# A helical minibinder for an actinomycete anti-sigma factor antagonist

## The starting interface

The starting design, a 94-residue minibinder, lay with helices 1 and 3 against an anti-sigma factor antagonist from Actinomycetes.

Target sequence: MIEALGQEHDGRASGMTLHEEPERSRVVVYGEIDLAVRQEAGPLCQALAQRALPVVIDATDVEFVDSAGMSVLVRIARDAEAGGYSVVLQHAPWMLKELLTITGVDQLLPFAEGESTPQHPTSPPADAAGD

Starting binder: NDKRIAIKIFKIIHKQMKKIFEEIEKSGDEEIKEQAREAYELLTSLLKQLDDAKDEDDLWELVEEIFAAAIKIFFAYLIVKAEKKKKKKKKKKQ

A model of the two together, with the target as the first chain:
């Protein structure tokens, strides 16, 4: 019924999925990024390094990130720097963006252009301009 | 080797978390300040331990502990921001 956006996530509530595109690696992360996702990090990082292509991490459906999840993101960023390929984060929810910005990790895992917060079902712009 | 890149990343994290910790210290809430101080001191100690990591597993265990401390500081910061927003709403005029 609601198929307009978002891709199927292997039927799992949380996880990471590598999509090998011809000119980049797209990593879809979703759900609660915690200890269970950490087990996927080793094989994922190895595959990314083997391809050595630009990486896009799609965080559209991330609901929560704990210390294990942050460690996975940093590991991906570390490996990209060591391997000489780029990495960007796309569609991260506000809390994750804030955590990455506050910690400075966004210096190694920058946000993709023009993606920040398009999902604001806010009121008309006439009265929202005063932030 | 790989430890150098991790140490570089965590020096960046430590510097940023110091800035956030200093903002939390200006808050009037002693419980929030104490929690943030504990987390910041732990973060500082863990950074020093990075040089002693023996392999990848040790390294990433330290990284997780570093982020656990950083997340505590982050949540303390969010509470401080929420208090400022609450005060702003009280003063807000229509």
């Amino acid at each position: 019924m609601i198929e307009a956006l978002g891709q199927e996530h292997d039927g799992r509530a949380s996880g990471m999925t590598l999509h090998e595109e011809p000119e980049r690696s797209r990593v879809v992360v979703y759900g609660e990024i915690d200890l269970a996702v950490r087990q996927e990090a080793g094989p994922l990082c190895q595959a990314l390094a083997q391809r050595a292509l630009p990486v896009v991490i799609d965080a559209t459906d991330v609901e929560f990130v704990d210390s294990a999840g942050m460690s996975v993101l940093v590991r991906i960023a570390r490996d990209a720097e060591a391997g000489g390929y780029s990495v960007v984060l796309q569609h991260a929810p506000w809390m994750l963006k804030e955590l990455l910005t506050i910690t400075g990790v966004d210096q190694l895992l920058p946000f993709a252009e023009g993606e920040s917060t398009p999902q604001h079902p806010t009121s008309p712009p006439a009265d929202a301009a005063g932030d | 080797n790989d430890k150098r890149i991790a140490i570089k990343i965590f020096k960046i994290i430590h510097k940023q978390m110091k800035k956030i910790f200093e903002e939390i210290e200006k808050s009037g809430d002693e419980e929030i300040k104490e929690q943030a101080r504990e987390a910041y001191e732990l973060l500082t100690s863990l950074l020093k331990q990075l040089d002693d990591a023996k392999d990848e597993d040790d390294l990433w265990e330290l990284v997780e502990e570093i982020f656990a401390a950083a997340i505590k500081i982050f949540f303390a910061y969010l509470i401080v921001k929420a208090e400022k927003k609450k005060k702003k709403k009280k003063k807000k005029k229509q």

On binder helix 1, Ile9, Ile12, Ile13 and Gln16 followed the target stretch from Ile102 to Leu108. Helix 3 set Trp60, Phe67, Ile71 and Phe74 against a largely nonpolar surface that included target Met70, Val74, Leu99 and Ile102. Binder Glu56 and Glu64 formed salt bridges with target Arg78 and Arg38, respectively.

All structures and effects here were computed, and none was confirmed by experiment. Each variant was compared with the parent, meaning the best design up to that point.

## The Gly104 turn and the central patch

The swap p.Ile12Thr, on helix 1, improved predicted binding. Isoleucine had rested on target Gly104, while threonine lay against both Thr103 and Gly104. A shorter branched side chain may have fitted more easily against the backbone there. Although binder Tyr77 lost contact with target Ile102, this variant became the parent.

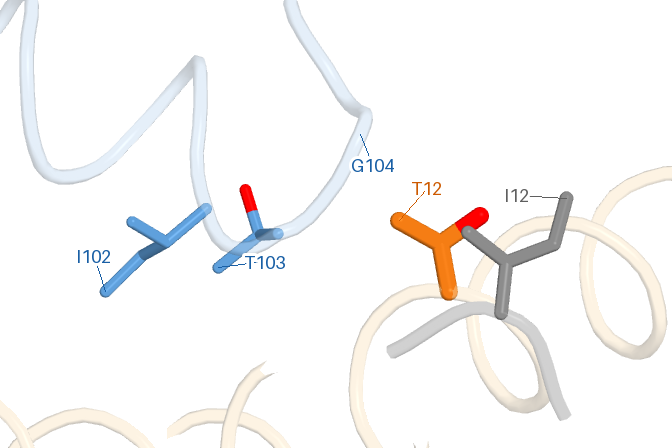
The p.Ile12Thr swap beside target Ile102, Thr103 and Gly104, with the old binder overlaid on the new pose (old side chain gray, new orange, target blue). Dashes in these pictures mark polar contacts in a single prediction; the text follows the consensus of the predictions, so the two can differ.

Together, p.Asp2Pro at the start of helix 1 and p.Ile71Val on helix 3 were predicted to destabilize the complex. Proline still touched target Arg78 but could not keep the aspartate's salt bridge. Valine, one carbon shorter than isoleucine, held target Leu99 but no longer reached Asp66 or Ser67, and binder Thr12 also lost its contacts. Looser packing was a plausible cause, and the parent was kept.

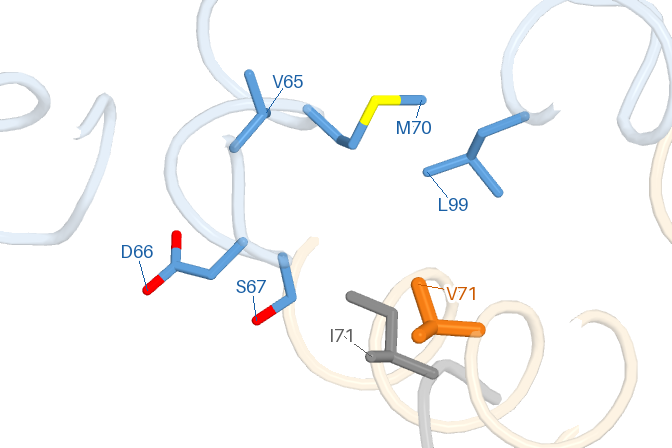
The p.Ile71Val swap among target Asp66, Ser67, Met70 and Leu99.

## The Arg38 edge and the helix 3 face

Combining p.Gln16Met on helix 1 with p.Glu64Leu on helix 3 reduced predicted binding sharply. Methionine lay on target Ile102 as glutamine had. Leucine gave up the salt bridge to target Arg38 and only grazed the nearby surface. Leaving that arginine without its acidic partner was the likelier cost, though the swaps were not separated.

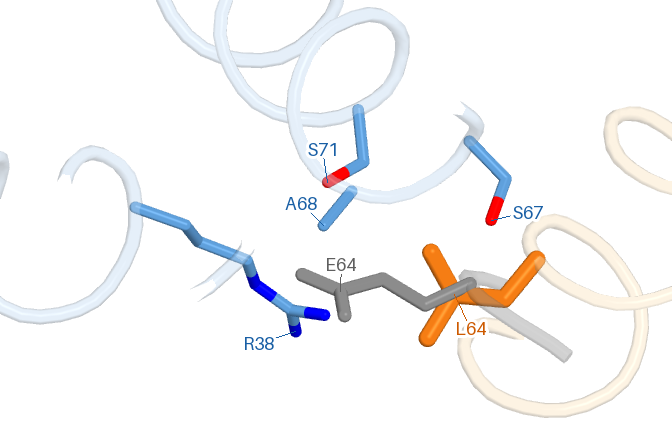
The p.Glu64Leu swap near target Arg38, Ser67, Ala68 and Ser71.

A helix 3 variant with p.Phe67His, p.Leu78Phe and p.Lys81Glu was predicted to be deleterious. Histidine kept target Ser67, Met70 and Thr103 but lost Val74 and Val105, suggesting that a smaller, polar ring filled this hydrophobic site poorly. Binder Phe78 added target Pro124 to the leucine's contacts with Trp94 and Met95. Binder position 81 had no lasting contact in either form.

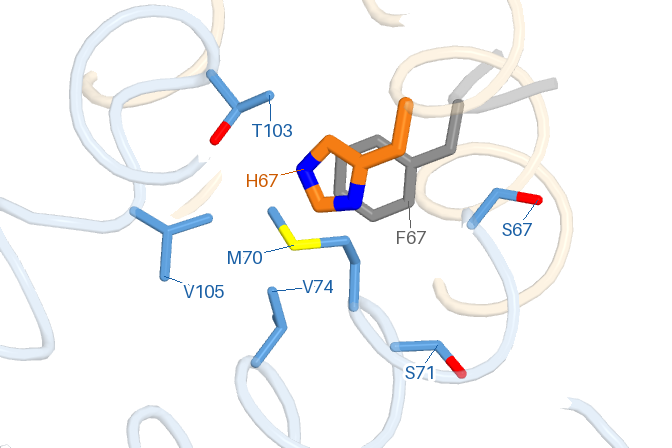
The p.Phe67His swap with target Ser67, Met70, Ser71, Val74, Thr103 and Val105.

Predicted binding was reduced by p.Ile13Val on helix 1 with p.Glu64Gln on helix 3. Valine only brushed target Thr103, where isoleucine had packed. Glutamine still reached target Arg38, but through a neutral hydrogen bond in place of the salt bridge. Either the lost bulk or the lost charge could have been responsible.

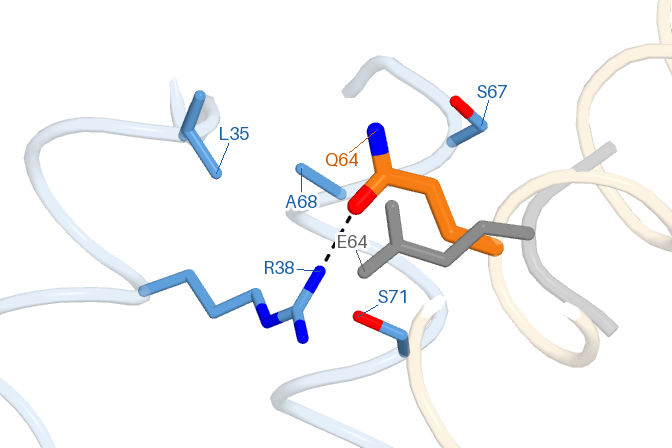
The p.Glu64Gln swap near target Leu35, Arg38, Ser67, Ala68 and Ser71.

The helix 3 pair p.Ile71Asn and p.Phe74Asn was predicted to destabilize the complex severely, and no reliable pose emerged. In the parent, both residues covered target Leu99, and the phenylalanine also lay on Met95, Glu98 and Ile102. Small amides, which are costly to bury without hydrogen-bond partners, probably could not replace that nonpolar surface.

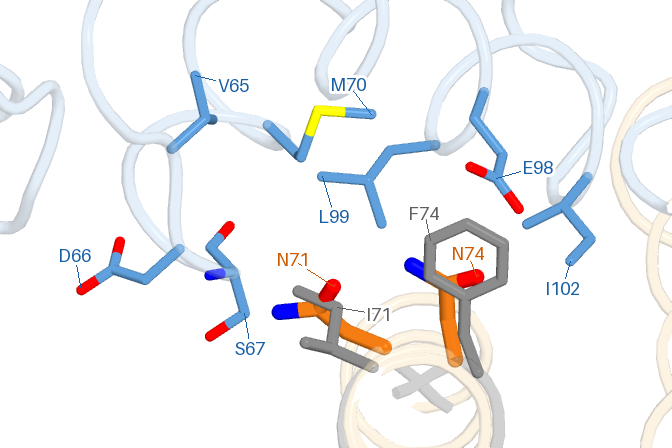
The p.Ile71Asn and p.Phe74Asn swaps with target Asp66, Ser67, Met70, Glu98, Leu99 and Ile102.

## The Ile102 to Leu108 stretch

On helix 1, p.Lys8Gln with p.Gln16Glu was predicted to be beneficial. Lysine had scarcely met target Gln107, whereas glutamine formed a hydrogen bond with it. Glu16 kept the contact with target Ile102, and binder Glu64 gained a hydrogen bond to target Ser71. The new polar contacts may have helped, as may the more negative charge near an arginine-bearing surface. Both swaps were carried forward.

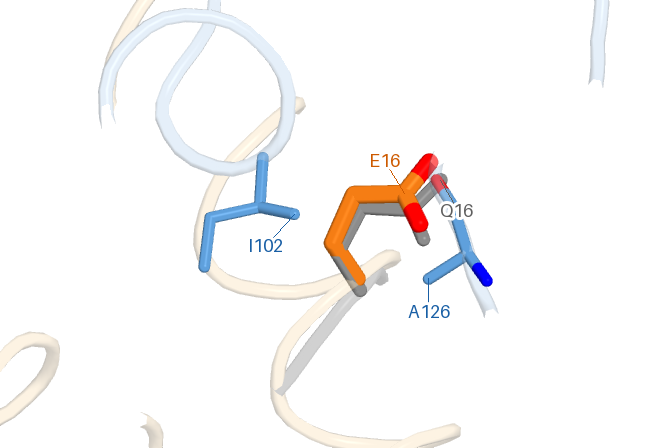
The p.Gln16Glu swap near target Ile102 and Ala126, with the old binder overlaid on the new pose.

With p.Ile5Gly on helix 1 and p.Phe67Tyr and p.Phe74Ser on helix 3, predicted binding was greatly reduced. The variant could not be placed with confidence. Glycine, a poor helix former, removed the side chain that had lain on target Leu108. Tyrosine added a hydroxyl to the ring that had faced target Met70, Val74 and Val105, and serine removed the ring over Leu99 and Ile102. Any of these could have undermined the interface.

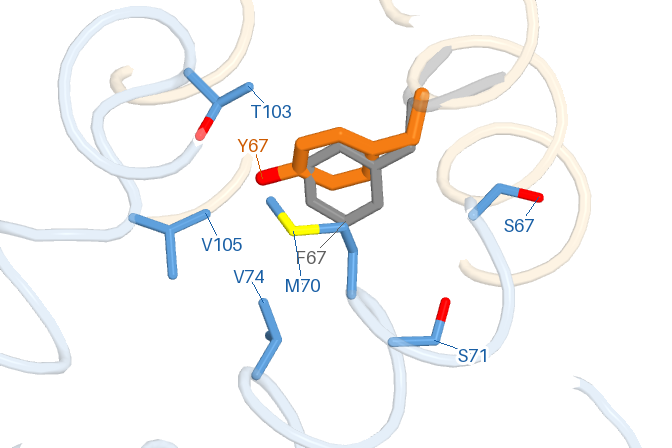
The p.Phe67Tyr swap, laid onto the parent's pose, with target Ser67, Met70, Val74, Thr103 and Val105.

A variant carrying p.Asp2Ile and p.Ile9Leu on helix 1 and p.Ala68Asp on helix 3 was predicted to stabilize the complex. Isoleucine at position 9 had touched only target Leu108, while leucine, which branches farther from the backbone, also reached Val74 and Val105. Position 2 lost its salt bridge to target Arg78, but binder Glu56 formed one. Position 68 only skimmed target Ser67, before and after. The leucine's wider packing was the most visible explanation, though it was not isolated, and all three swaps entered the parent.

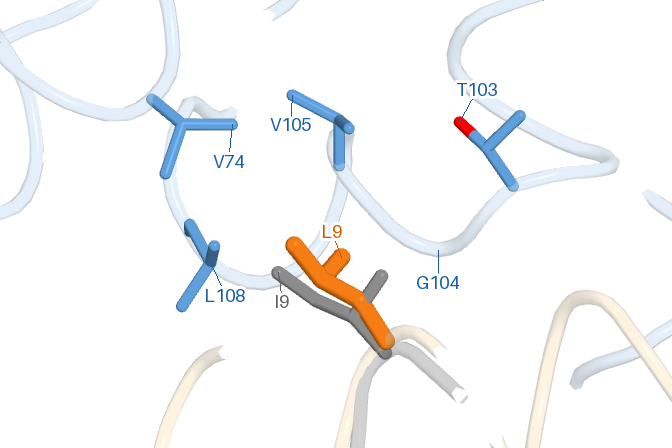
The p.Ile9Leu swap with target Val74, Thr103, Gly104, Val105 and Leu108.

Predicted binding was essentially unchanged by p.Thr12Val on helix 1. Valine, similar in shape to threonine, lay on the same target residues, Thr103 and Gly104. This suggested that size mattered more there than the hydroxyl. The parent kept threonine.

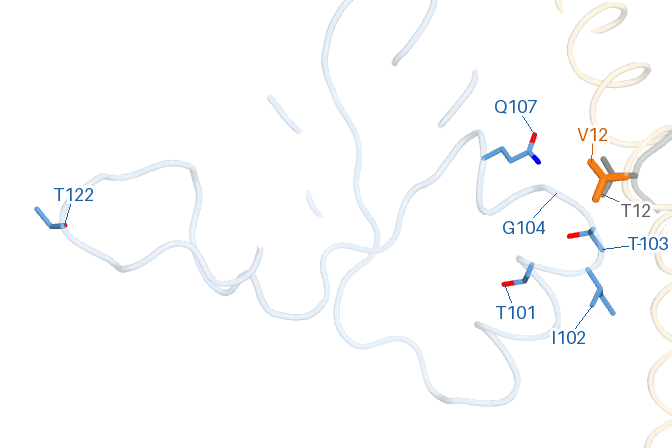
The p.Thr12Val swap beside target Ile102, Thr103, Gly104 and Gln107.

The helix 3 swaps p.Ala70Ile, p.Lys81Met and p.Lys88Ala were together predicted to be strongly deleterious. Isoleucine reached target Thr103, where alanine had made no steady contact, while binder positions 81 and 88 stayed clear of the target. Meanwhile, binder Leu9 lost target Val74 and Val105, and Ile5 lost Arg78. The added bulk may have nudged helix 1 out of place.

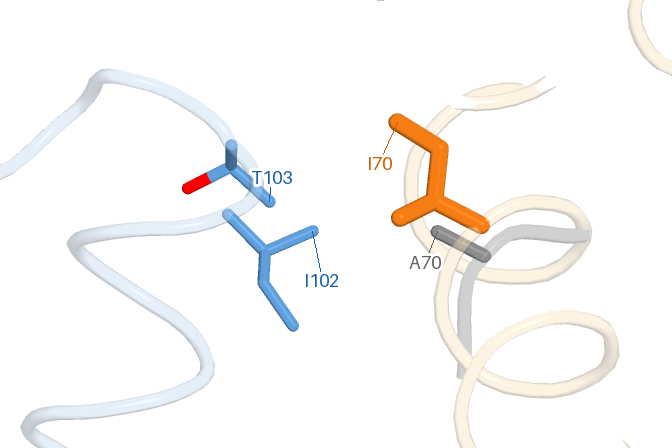
The p.Ala70Ile swap next to target Ile102 and Thr103.

## The charged rim and outer positions

Predicted binding was heavily reduced when p.Glu56Lys, p.Glu64Asp and p.Asp68Asn were combined on helix 3, and no dependable pose was found. Lysine put a positive charge where glutamate had paired with target Arg78. Aspartate at position 64 kept the charge but may have been too short for target Arg38, and asparagine removed an acid near target Ser67. Disturbing both salt bridges at once was a likely cause.

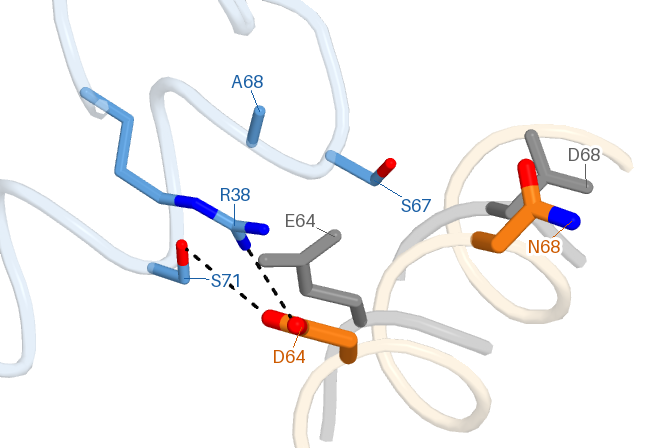
The p.Glu64Asp and p.Asp68Asn swaps near target Arg38, Ser67, Ala68 and Ser71.

Alone, p.Ile5Arg on helix 1 was predicted to destabilize the complex markedly. Isoleucine had packed against target Arg78, whereas arginine formed a salt bridge with target Glu81. Binder Leu9 also lost Val74, Val105 and Leu108 on the target. The new ion pair apparently did not make up for that hydrophobic packing.

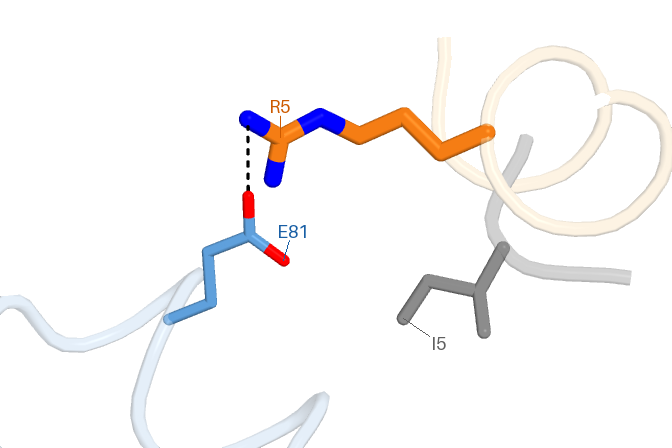
The p.Ile5Arg swap and target Glu81, with the old binder overlaid on the new pose.

Pairing p.Thr12Val on helix 1 with p.Asp52Lys on helix 2 was predicted to be about neutral. Valine again sat on target Thr103 and Gly104. Neither residue at position 52 engaged the target, which probably explained why the charge reversal was tolerated. The parent was retained.

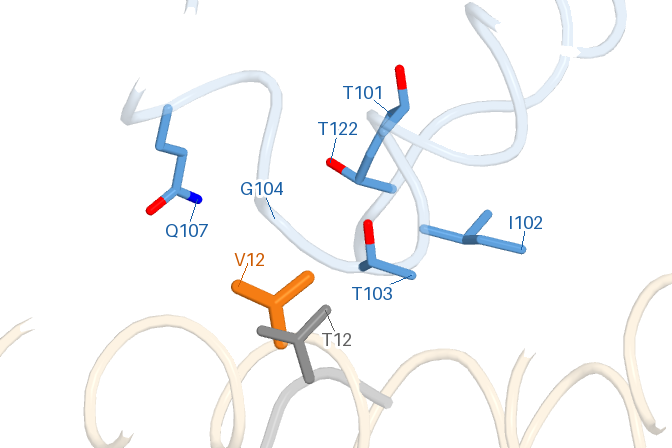
The p.Thr12Val swap near target Ile102, Thr103, Gly104 and Gln107.

At the binder's C-terminus, p.Gln94Asn left predicted binding about the same. Neither amide had a steady contact with the target, and the swap was not kept.

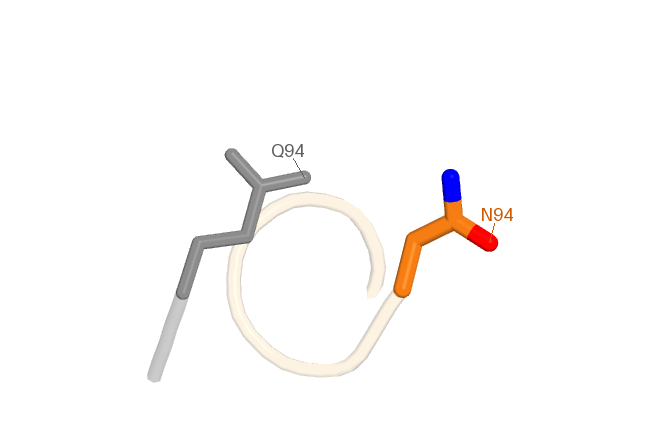
The p.Gln94Asn swap, with the old binder overlaid on the new pose and no target residue close enough to draw.

The combination of p.Glu16Lys on helix 1 and p.Leu78Trp on helix 3 greatly reduced predicted binding. Lysine kept target Ile102 and added a hydrogen bond to the backbone of Thr101. Tryptophan kept target Met95 and added Glu98. These gains did not explain the result, though the reversed charge or the bulky ring may have been unfavorable.

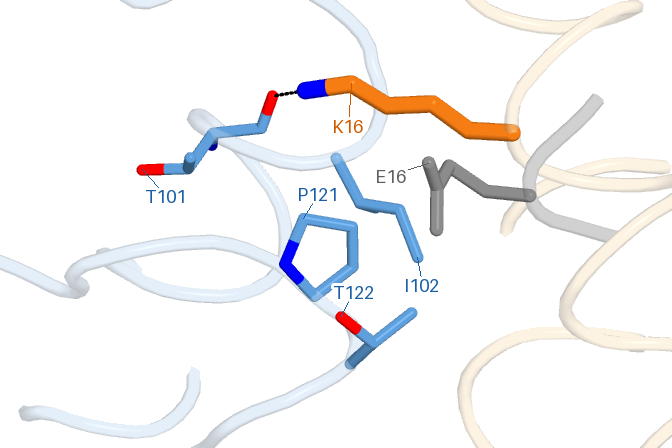
The p.Glu16Lys swap near target Thr101, Ile102, Pro121 and Thr122.

## The resulting complex

The best design carried p.Asp2Ile, p.Lys8Gln, p.Ile9Leu, p.Ile12Thr, p.Gln16Glu and p.Ala68Asp. Its predicted binding was much improved over the start, and its interface was modelled with confidence.

Final binder: NIKRIAIQLFKTIHKEMKKIFEEIEKSGDEEIKEQAREAYELLTSLLKQLDDAKDEDDLWELVEEIFDAAIKIFFAYLIVKAEKKKKKKKKKKQ

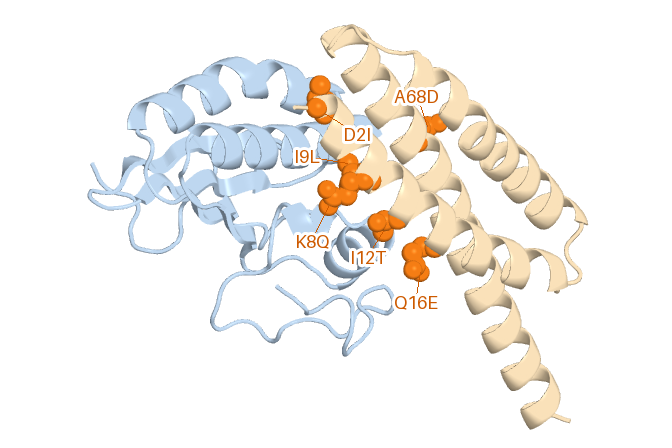
The whole final complex, with the target pale blue, the binder pale orange and side chains that differ from the start as orange spheres.

## What the target favored

The predictions favored a hydrophobic center on binder helix 3: Phe67 over target Met70, Val74 and Val105, Ile71 on Leu99, and Phe74 on Leu99 and Ile102. Every variant with a smaller or more polar residue at these positions fared worse, though always alongside other swaps.

On helix 1, they favored nonpolar Ile5 and Ile13, leucine at position 9 reaching target Val74, Val105 and Leu108, and a small branched residue, threonine or valine, at position 12. Gln8 and Glu16 were favored as a pair. Around the center, the modelled interface did best with full-length glutamates at binder positions 56 and 64, facing target Arg78 and Arg38.

The predictions argued against arginine at binder position 5 and, less certainly, against lysine at 16 or 56 and extra bulk at 70 or 78. A new contact was not enough to improve predicted binding, particularly when Leu9 lost packing in the same variant.